Biochemist: The target is a DUF2147 domain-containing protein from Alphaproteobacteria.

Target sequence: MGTWLTDGGKSHVKIEPCGDKLCGAIVWLQEPNNEDGSAKLDVNNGDESLRGRPILGLGLLTNFAAKSASKWEGGRIYNPEDGKTYRSKLELVDPDTLKVSGCFLFFCKDQTWTRVQ

Starting minibinder sequence: PDEYSEEELEVLALMAMAANASGEEARRIIREIRRRVRDVMDGMEFEFLETDEERRARERARQQ

Here is the predicted structure of the unmutated complex.
């Protein structure tokens, strides 16, 4: 439900309903192309058949189930920089501030994304 | 469906081993658990992109 700027300002993620869950995809990158002009690709993906796809447009957030009006749990976040998927949660702290948590077992690390649209 | 990643399952297995170990063996397993968790947590930066400037900086640091 909105487009969000990542904590370090390197990408925009559009989050929208996917069935009864939320999903998210990259809609902007600070640097979408390599120095030679080619698109940056998902080269660290563990599945070789997926490594040829561009980072721009990539679906990264899946399966976020509403826990309340402002919290979503049970989600997954894929990081193309290491090719790994993490369990994730979202919390809408206020209308323009989204807390994004990456979790490993019971350990979580939070970061703040800000609304672009 | 699996709720835990392969890496999470490996750490859970280490936790079970530590629970059944004692003394120095348990401490060694716990140190490995802490190291794996710390490495994963330190890598959680959801920017989805290494910039060319960041890549060049990493390459310069490696040569020093």
């Amino acid at each position: 439900m909105g487009t969000w700027l990542t904590d370090g300002g390197k990408s925009h993620v559009k989050i929208e309903p996917c069935g009864d869950k939320l999903c998210g995809a990259i809609v902007w990158l600070q640097e979408p192309n390599n120095e030679d002009g080619s698109a940056k690709l998902d080269v660290n993906n563990g599945d070789e058949s997926l490594r040829g796809r561009p980072i721009l447009g990539l679906g990264l957030l899946t399966n976020f189930a509403a826990k309340s009006a402002s919290k979503w749990e049970g989600g997954r976040i894929y990081n193309p920089e290491d090719g790994k998927t993490y369990r994730s949660k979202l919390e809408l702290v206020d209308p323009d501030t989204l807390k994004v948590s990456g979790c490993f077992l019971f350990f979580c690390k939070d970061q703040t994304w800000t609304r672009v649209q | 469906p699996d709720e835990y990643s392969e890496e999470e399952l490996e750490v859970l297995a280490l936790m079970a081993m530590a629970a059944n170990a004692s003394g120095e063996e348990a401490r060694r397993i716990i140190r490995e658990i802490r190291r794996r968790v710390r490495d994963v947590m330190d890598g959680m930066e959801f920017e989805f992109l290494e910039t060319d400037e960041e890549r060049r900086a990493r390459e310069r640091a490696r040569q020093q």

Structural biologist: Every structure and binding effect discussed here is a prediction, not a measurement.

Biochemist: The first trial pairs E8L with D42P. Is it true, as my colleague thinks, that this variant binds more poorly than the start?

Structural biologist: Yes, predicted binding is far worse. Binder E8, in helix 1, forms a salt bridge with target R87, hydrogen-bonds to the backbone of target L105 and rests against target F104 and L105. Leucine cannot make those polar bonds. Binder D42 hardly reaches the target, but proline could distort helix 2. The variant cannot be placed reliably, so either substitution may be responsible. The start remains our reference, the design to build on and compare against.

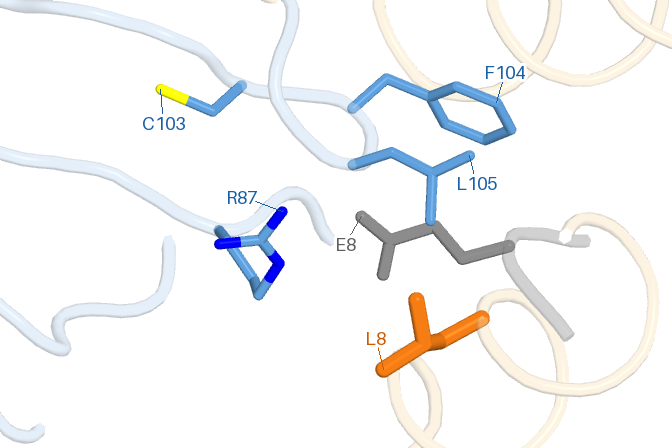
E8L laid onto the earlier pose, with the old side chain gray, the new one orange and target R87, F104 and L105 blue. Only one of the repeated predictions is pictured each time, with dashes for its possible hydrogen bonds; a bond that most other predictions lack is treated as absent in the text.

Biochemist: Can you tell me whether E47G with L49D improves or worsens binding?

Structural biologist: It improves predicted binding. In the binder's loop, E47 hydrogen-bonds to target T6 and the backbone of target D7, G8 and K10. Glycine gives that up, but binder D49 takes over the bonds to T6, G8 and K10, whereas leucine lies against target L29, E31 and K40. Binder F46 also gains contact with target V100 and S101. Flexible glycine may let the loop present an acid from a better position, though neither substitution is tested alone. Both enter the reference.

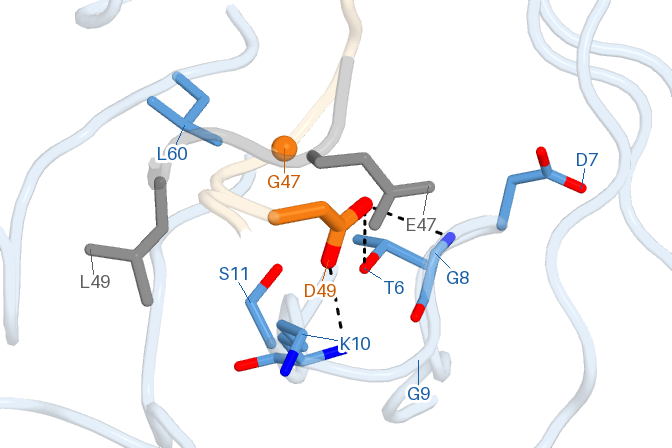
E47G and L49D beside target T6, D7, G8, K10 and S11.

Biochemist: Could you let me know whether E50D with D52N tends to improve or spoil binding?

Structural biologist: It seems to do neither in the predictions. Binder E50, in the loop, only grazes the target; aspartate forms a salt bridge with target K40 but approaches acidic target E31. In helix 3, D52N removes a similar repulsion with E31. These effects may cancel, and the reference stays.

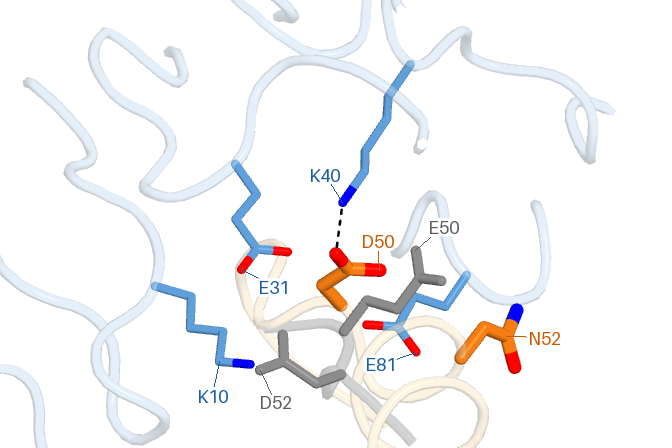
E50D and D52N with target K10, E31, K40 and E81.

Biochemist: Is the binder improved by F48L with R55Y?

Structural biologist: It appears not; modelled binding worsens. Binder loop residue F48 nestles among target L29, K40, I55, P80 and E81. Leucine loses the K40 contact and a backbone hydrogen bond to target S11. In helix 3, binder Y55 leans on target K40, which arginine only brushes, and hydrogen-bonds to target N34. Losing the phenyl ring may outweigh those gains, but the effects are not separated. Neither is kept.

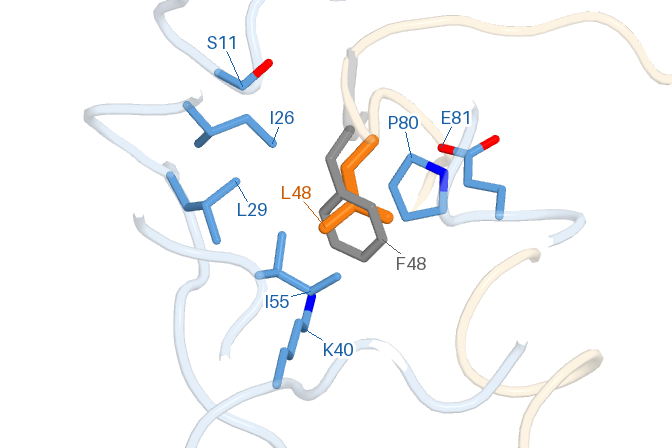
F48L among target L29, K40, I55, P80 and E81.

Biochemist: My colleague suspects E3D binds more poorly than the reference. What is your opinion?

Structural biologist: No, predicted binding is comparable. Binder E3, near the N-terminus, hydrogen-bonds through its backbone to target R76, while aspartate only skims target R76 and R87. That bond seems to matter little. E3 stays.

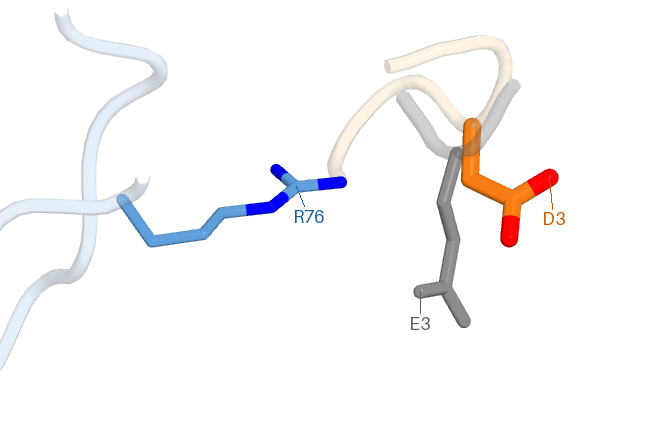
E3D beside target R76.

Biochemist: Does F46M with D49N improve or worsen binding?

Structural biologist: It worsens computed binding. Binder F46, in the loop, covers target strand residues I77, V100, S101, G102, K109, Q111 and W113; methionine retains only I77 and Q111. Binder N49 abandons the aspartate's hydrogen bonds to target T6, G8 and K10 for the backbone of target Q30 and E31. The lost ring, the lost charge or both could matter. The reference stands.

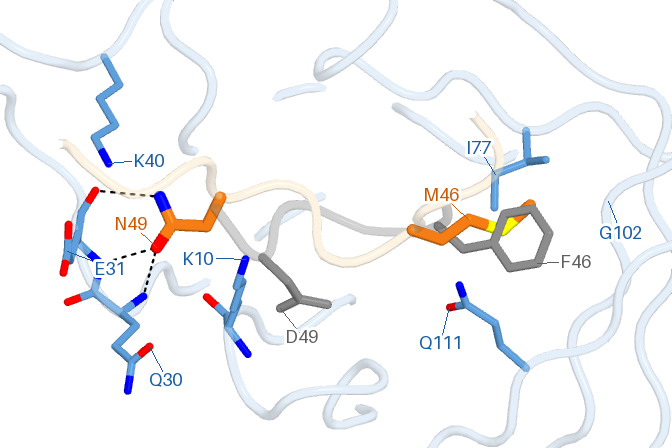
F46M and D49N with target K10, Q30, E31, I77 and Q111.

Biochemist: Would M44E tend to improve or spoil binding?

Structural biologist: It is predicted to spoil it severely. Binder loop residue M44 lies against target Y86, G102, C103 and K109, with a backbone hydrogen bond to K109. Glutamate leaves all of these and touches target D82 instead. A charge is probably too costly to bury where the nonpolar methionine fits, and M44 stays.

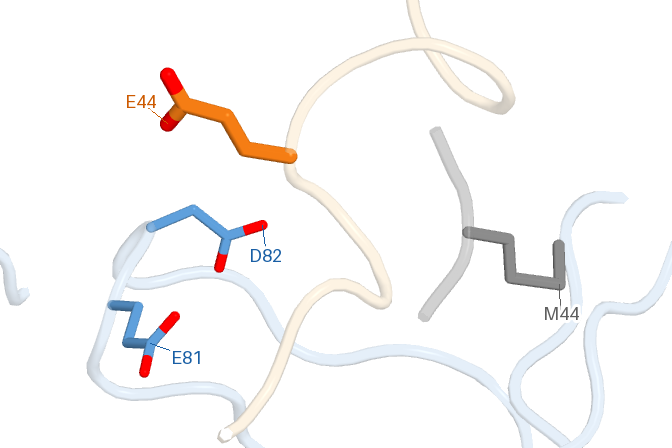
M44E near target E81 and D82, with the old binder laid onto the new pose.

Biochemist: Is the binder improved by E7Q?

Structural biologist: It appears not; predicted binding hardly changes. Binder E7, in helix 1, forms a salt bridge with target K84. Glutamine loses it but still rests against target K84 and F104, suggesting that this charge is dispensable. The reference keeps E7.

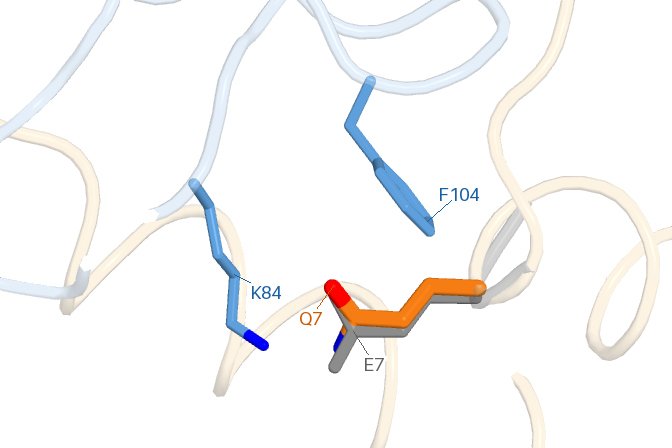
E7Q beside target K84 and F104.

Biochemist: Does M44Y bind more poorly than the reference, as my colleague thinks, or not?

Structural biologist: Yes, it is predicted to bind more poorly. Tyrosine keeps methionine's contacts with target Y86, G102 and K109, reaches target I77, S101 and Q111, and adds hydrogen bonds. However, binder M41 loses target F107 and its backbone bond to K109, and binder F46 loses I77. The larger ring seems to displace its neighbours. It is not kept.

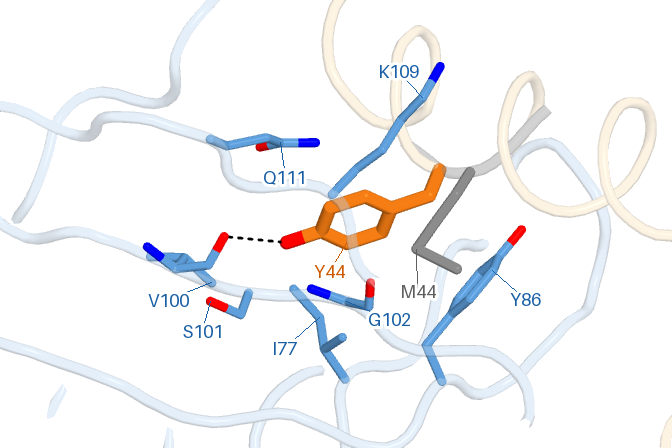
M44Y among target I77, Y86, G102, K109 and Q111.

Biochemist: Can you tell me whether L12V improves or worsens binding?

Structural biologist: Neither; it looks neutral in the predictions. Binder L12, in helix 1, touches target L105, which the shorter valine scarcely reaches. Binder Y4, E8 and V11 also cover L105, perhaps making this contact expendable. L12 stays.

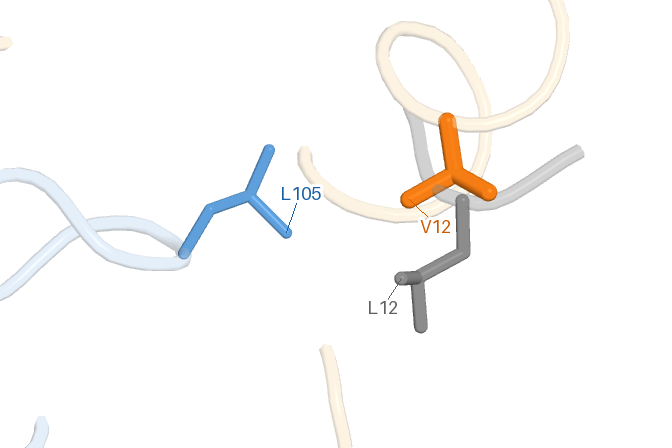
L12V beside target L105.

Biochemist: I'd like to know whether D42G with F48Y tends to improve or spoil binding.

Structural biologist: It seems to do neither, as modelled. Binder position 42 only brushes target K109 with either residue. Binder Y48 keeps phenylalanine's packing partners and its backbone bond to target S11, which fits the unchanged outcome. Neither substitution is carried forward.

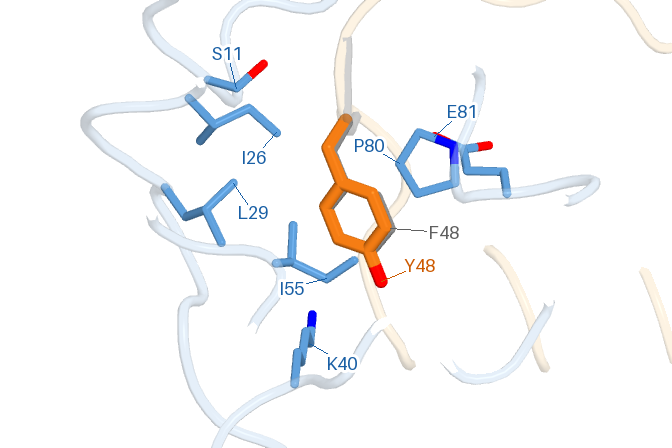
F48Y with target S11, L29, K40, I55, P80 and E81.

Biochemist: Is the binder improved by E45T?

Structural biologist: It appears so; predicted binding strengthens. Binder E45, in the loop, sits loosely near target N79, E81, K109 and Q111. Threonine hydrogen-bonds to N79, although binder M41 loses its packing against K109. A short hydroxyl side chain probably suits this spot better than a long acid near target E81. E45T joins the reference.

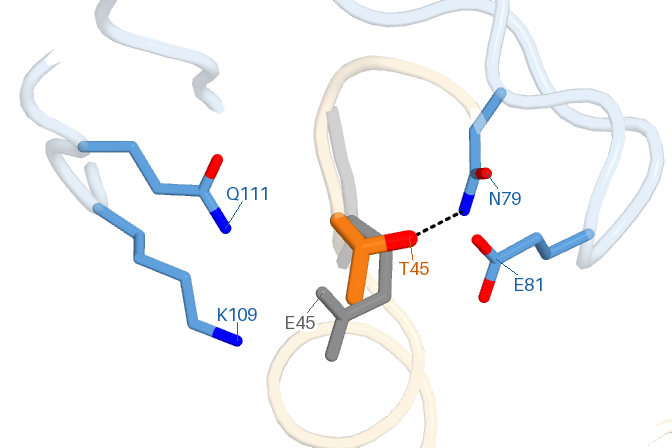
E45T with target N79, E81, K109 and Q111.

Biochemist: Would you agree or disagree with my colleague that E8L with D52K binds more poorly?

Structural biologist: I agree; computed binding is far worse. Binder L8 still touches target F104 and L105 but loses glutamate's salt bridge to target R87 and bond to the L105 backbone. In this reference, binder D52 pairs with target K40 and bonds through its backbone to target E31; lysine holds no lasting contact. The whole pose shifts. Both trials containing E8L fare badly, which casts suspicion on it without isolating it. The reference is unchanged.

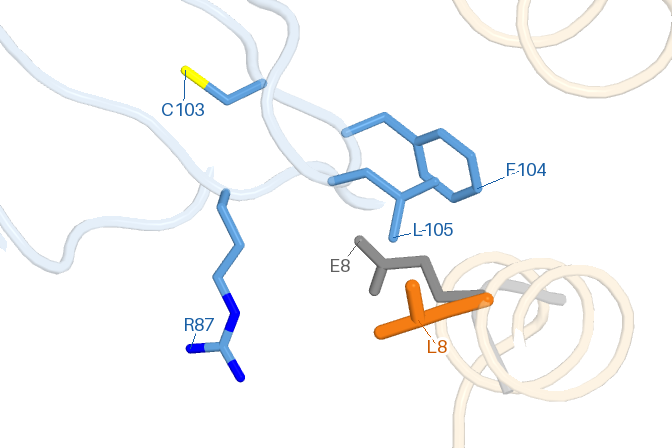
E8L with target R87, C103, F104 and L105.

Biochemist: Does F48Y on its own improve or worsen binding?

Structural biologist: It worsens predicted binding. Tyrosine keeps the ring's contacts and adds target I26, but the backbone bond to target S11 disappears, perhaps because accommodating the hydroxyl moves the loop. The earlier, neutral trial retains that bond, but includes D42G and lacks E45T, so tolerance may depend on the surrounding sequence. F48 stays.

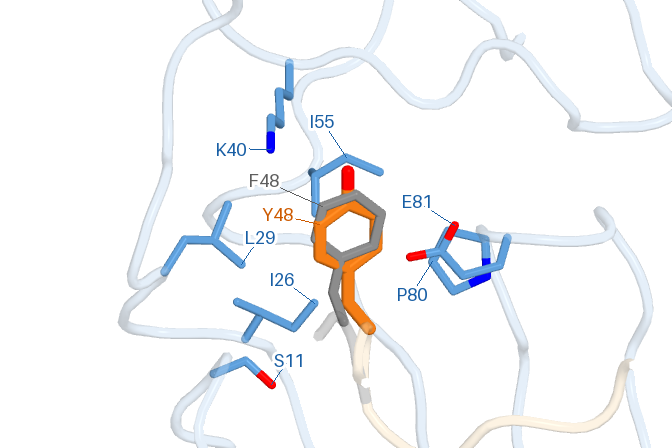
F48Y among target S11, I26, L29, I55 and P80.

Biochemist: Could you say whether V40A tends to improve or spoil binding?

Structural biologist: It tends to spoil it in the predictions. Binder V40, in helix 2, sits against the rings of target Y86 and F104. Alanine reaches only F104, probably leaving a gap in the hydrophobic packing. V40 stays.

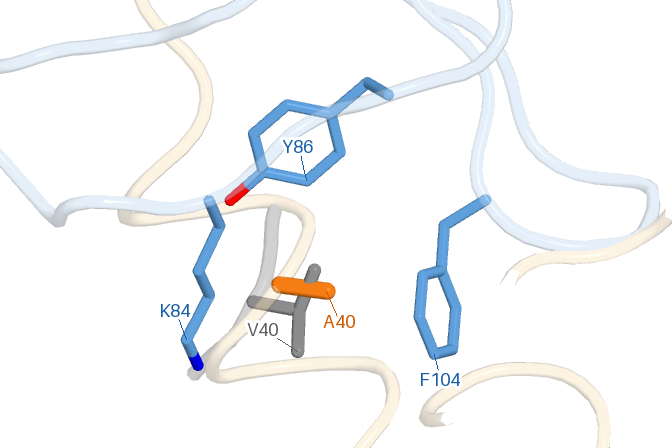
V40A with target K84, Y86 and F104.

Biochemist: Is the binder improved by G43N?

Structural biologist: It appears not; expected binding is about the same. Binder G43 ends helix 2 and hydrogen-bonds to target N79 through its backbone. Asparagine does likewise, its side chain apparently adding nothing. G43 stays.

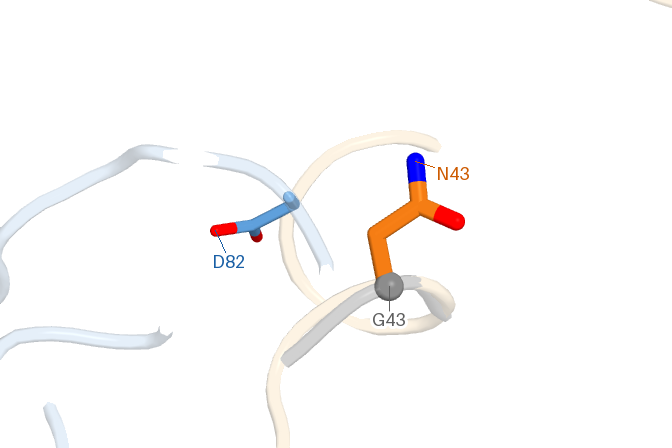
G43N near target D82.

Biochemist: Is my colleague's hunch that R58F binds more poorly borne out, or not?

Structural biologist: It is, in the predictions. Binder R58, in helix 3, lies along target E81 and hydrogen-bonds to its backbone. The phenyl ring cannot donate that bond and finds no stable contact, and binder E50 loses its hold on E81 too. Arginine may help tether this region, and it stays.

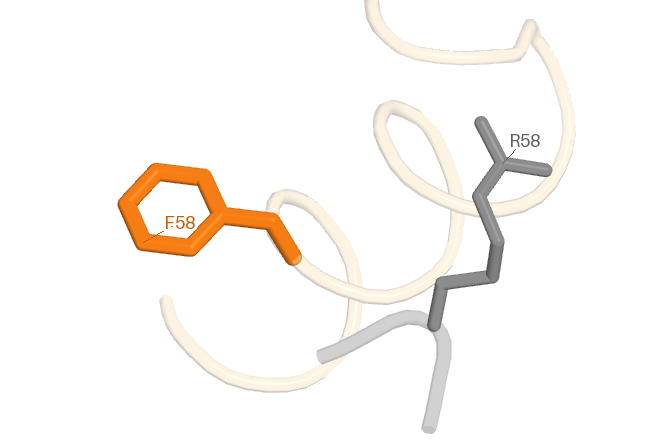
R58F with the old binder laid onto the new pose and no target residue close enough to draw.

Biochemist: Can you tell me whether D52E improves or worsens binding?

Structural biologist: It worsens modelled binding. Binder D52's salt bridge to target K40 and backbone bond to target E31 both go, and glutamate settles on nothing else. Binder F48 and D49 also lose backbone bonds to target S11 and E81, respectively. Since the charge is unchanged, the extra length is the likely problem. D52 stays.

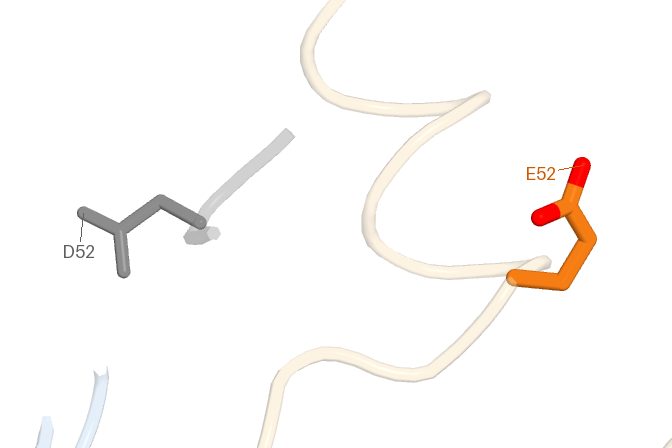
D52E with the old binder laid onto the new pose and no target residue near enough to show.

Biochemist: Does E50L tend to improve or spoil binding?

Structural biologist: It tends to improve predicted binding. Binder E50 now rests on target E81 and bonds to it through the backbone, bringing negative charges together. Leucine keeps both contacts without that repulsion, and binder R55 gains a salt bridge to E81, though it also nears positive target K40. The better charge match at E81 plausibly outweighs losses such as binder D49's backbone bond to that residue. E50L joins the reference.

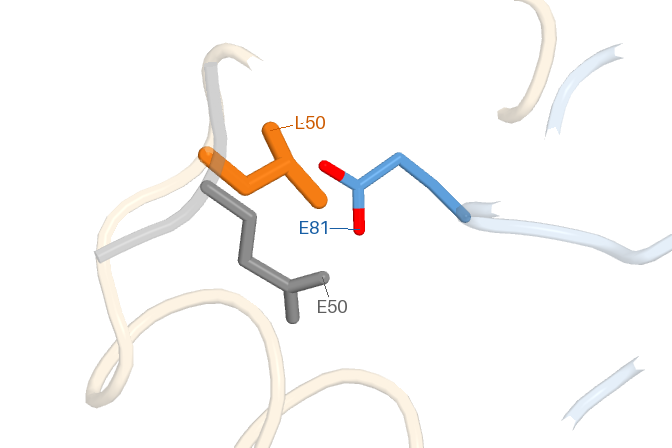
E50L beside target E81.

Biochemist: Which design is best overall?

Structural biologist: The one carrying E45T, E47G, L49D and E50L. It is predicted to bind far better than the start, with a confidently modelled interface.

Final sequence: PDEYSEEELEVLALMAMAANASGEEARRIIREIRRRVRDVMDGMTFGFDLTDEERRARERARQQ

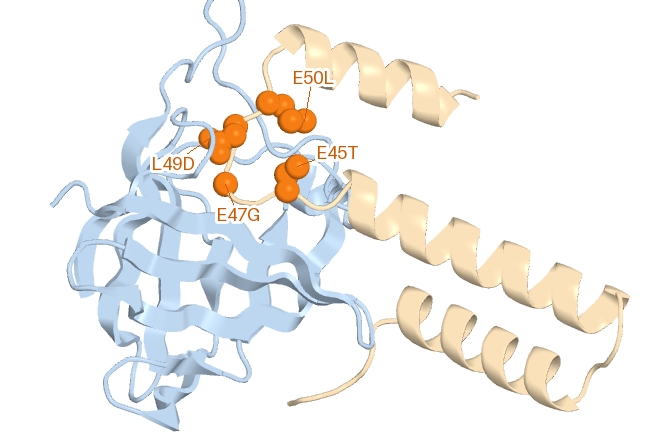
The final complex, with the target pale blue, the binder pale orange and the side chains that differ from the start as orange spheres.

Biochemist: What does this target want from a binder?

Structural biologist: The predictions favor a loop with hydrophobic anchors: binder M44 against target Y86 and G102, binder F46 against target I77 and W113, and binder F48 among target L29, I55 and P80. The first two helices cover target F104 and L105, with valine preferred to alanine at binder position 40.

Around the anchors, they favor binder T45 bonding to target N79, binder G47 together with D49 to engage target T6 and the nearby backbone, and uncharged binder L50 beside target E81. They also support keeping binder R58 for the E81 backbone, the short acid of binder D52 for target K40 and, less certainly, binder E8 for target R87.

Binder positions 3, 7, 12 and 43 tolerate the substitutions tried. The predictions argue against an acid or a bulky ring at binder position 44, acids crowding target E81 and, more tentatively, replacing either loop phenylalanine or putting proline into helix 2.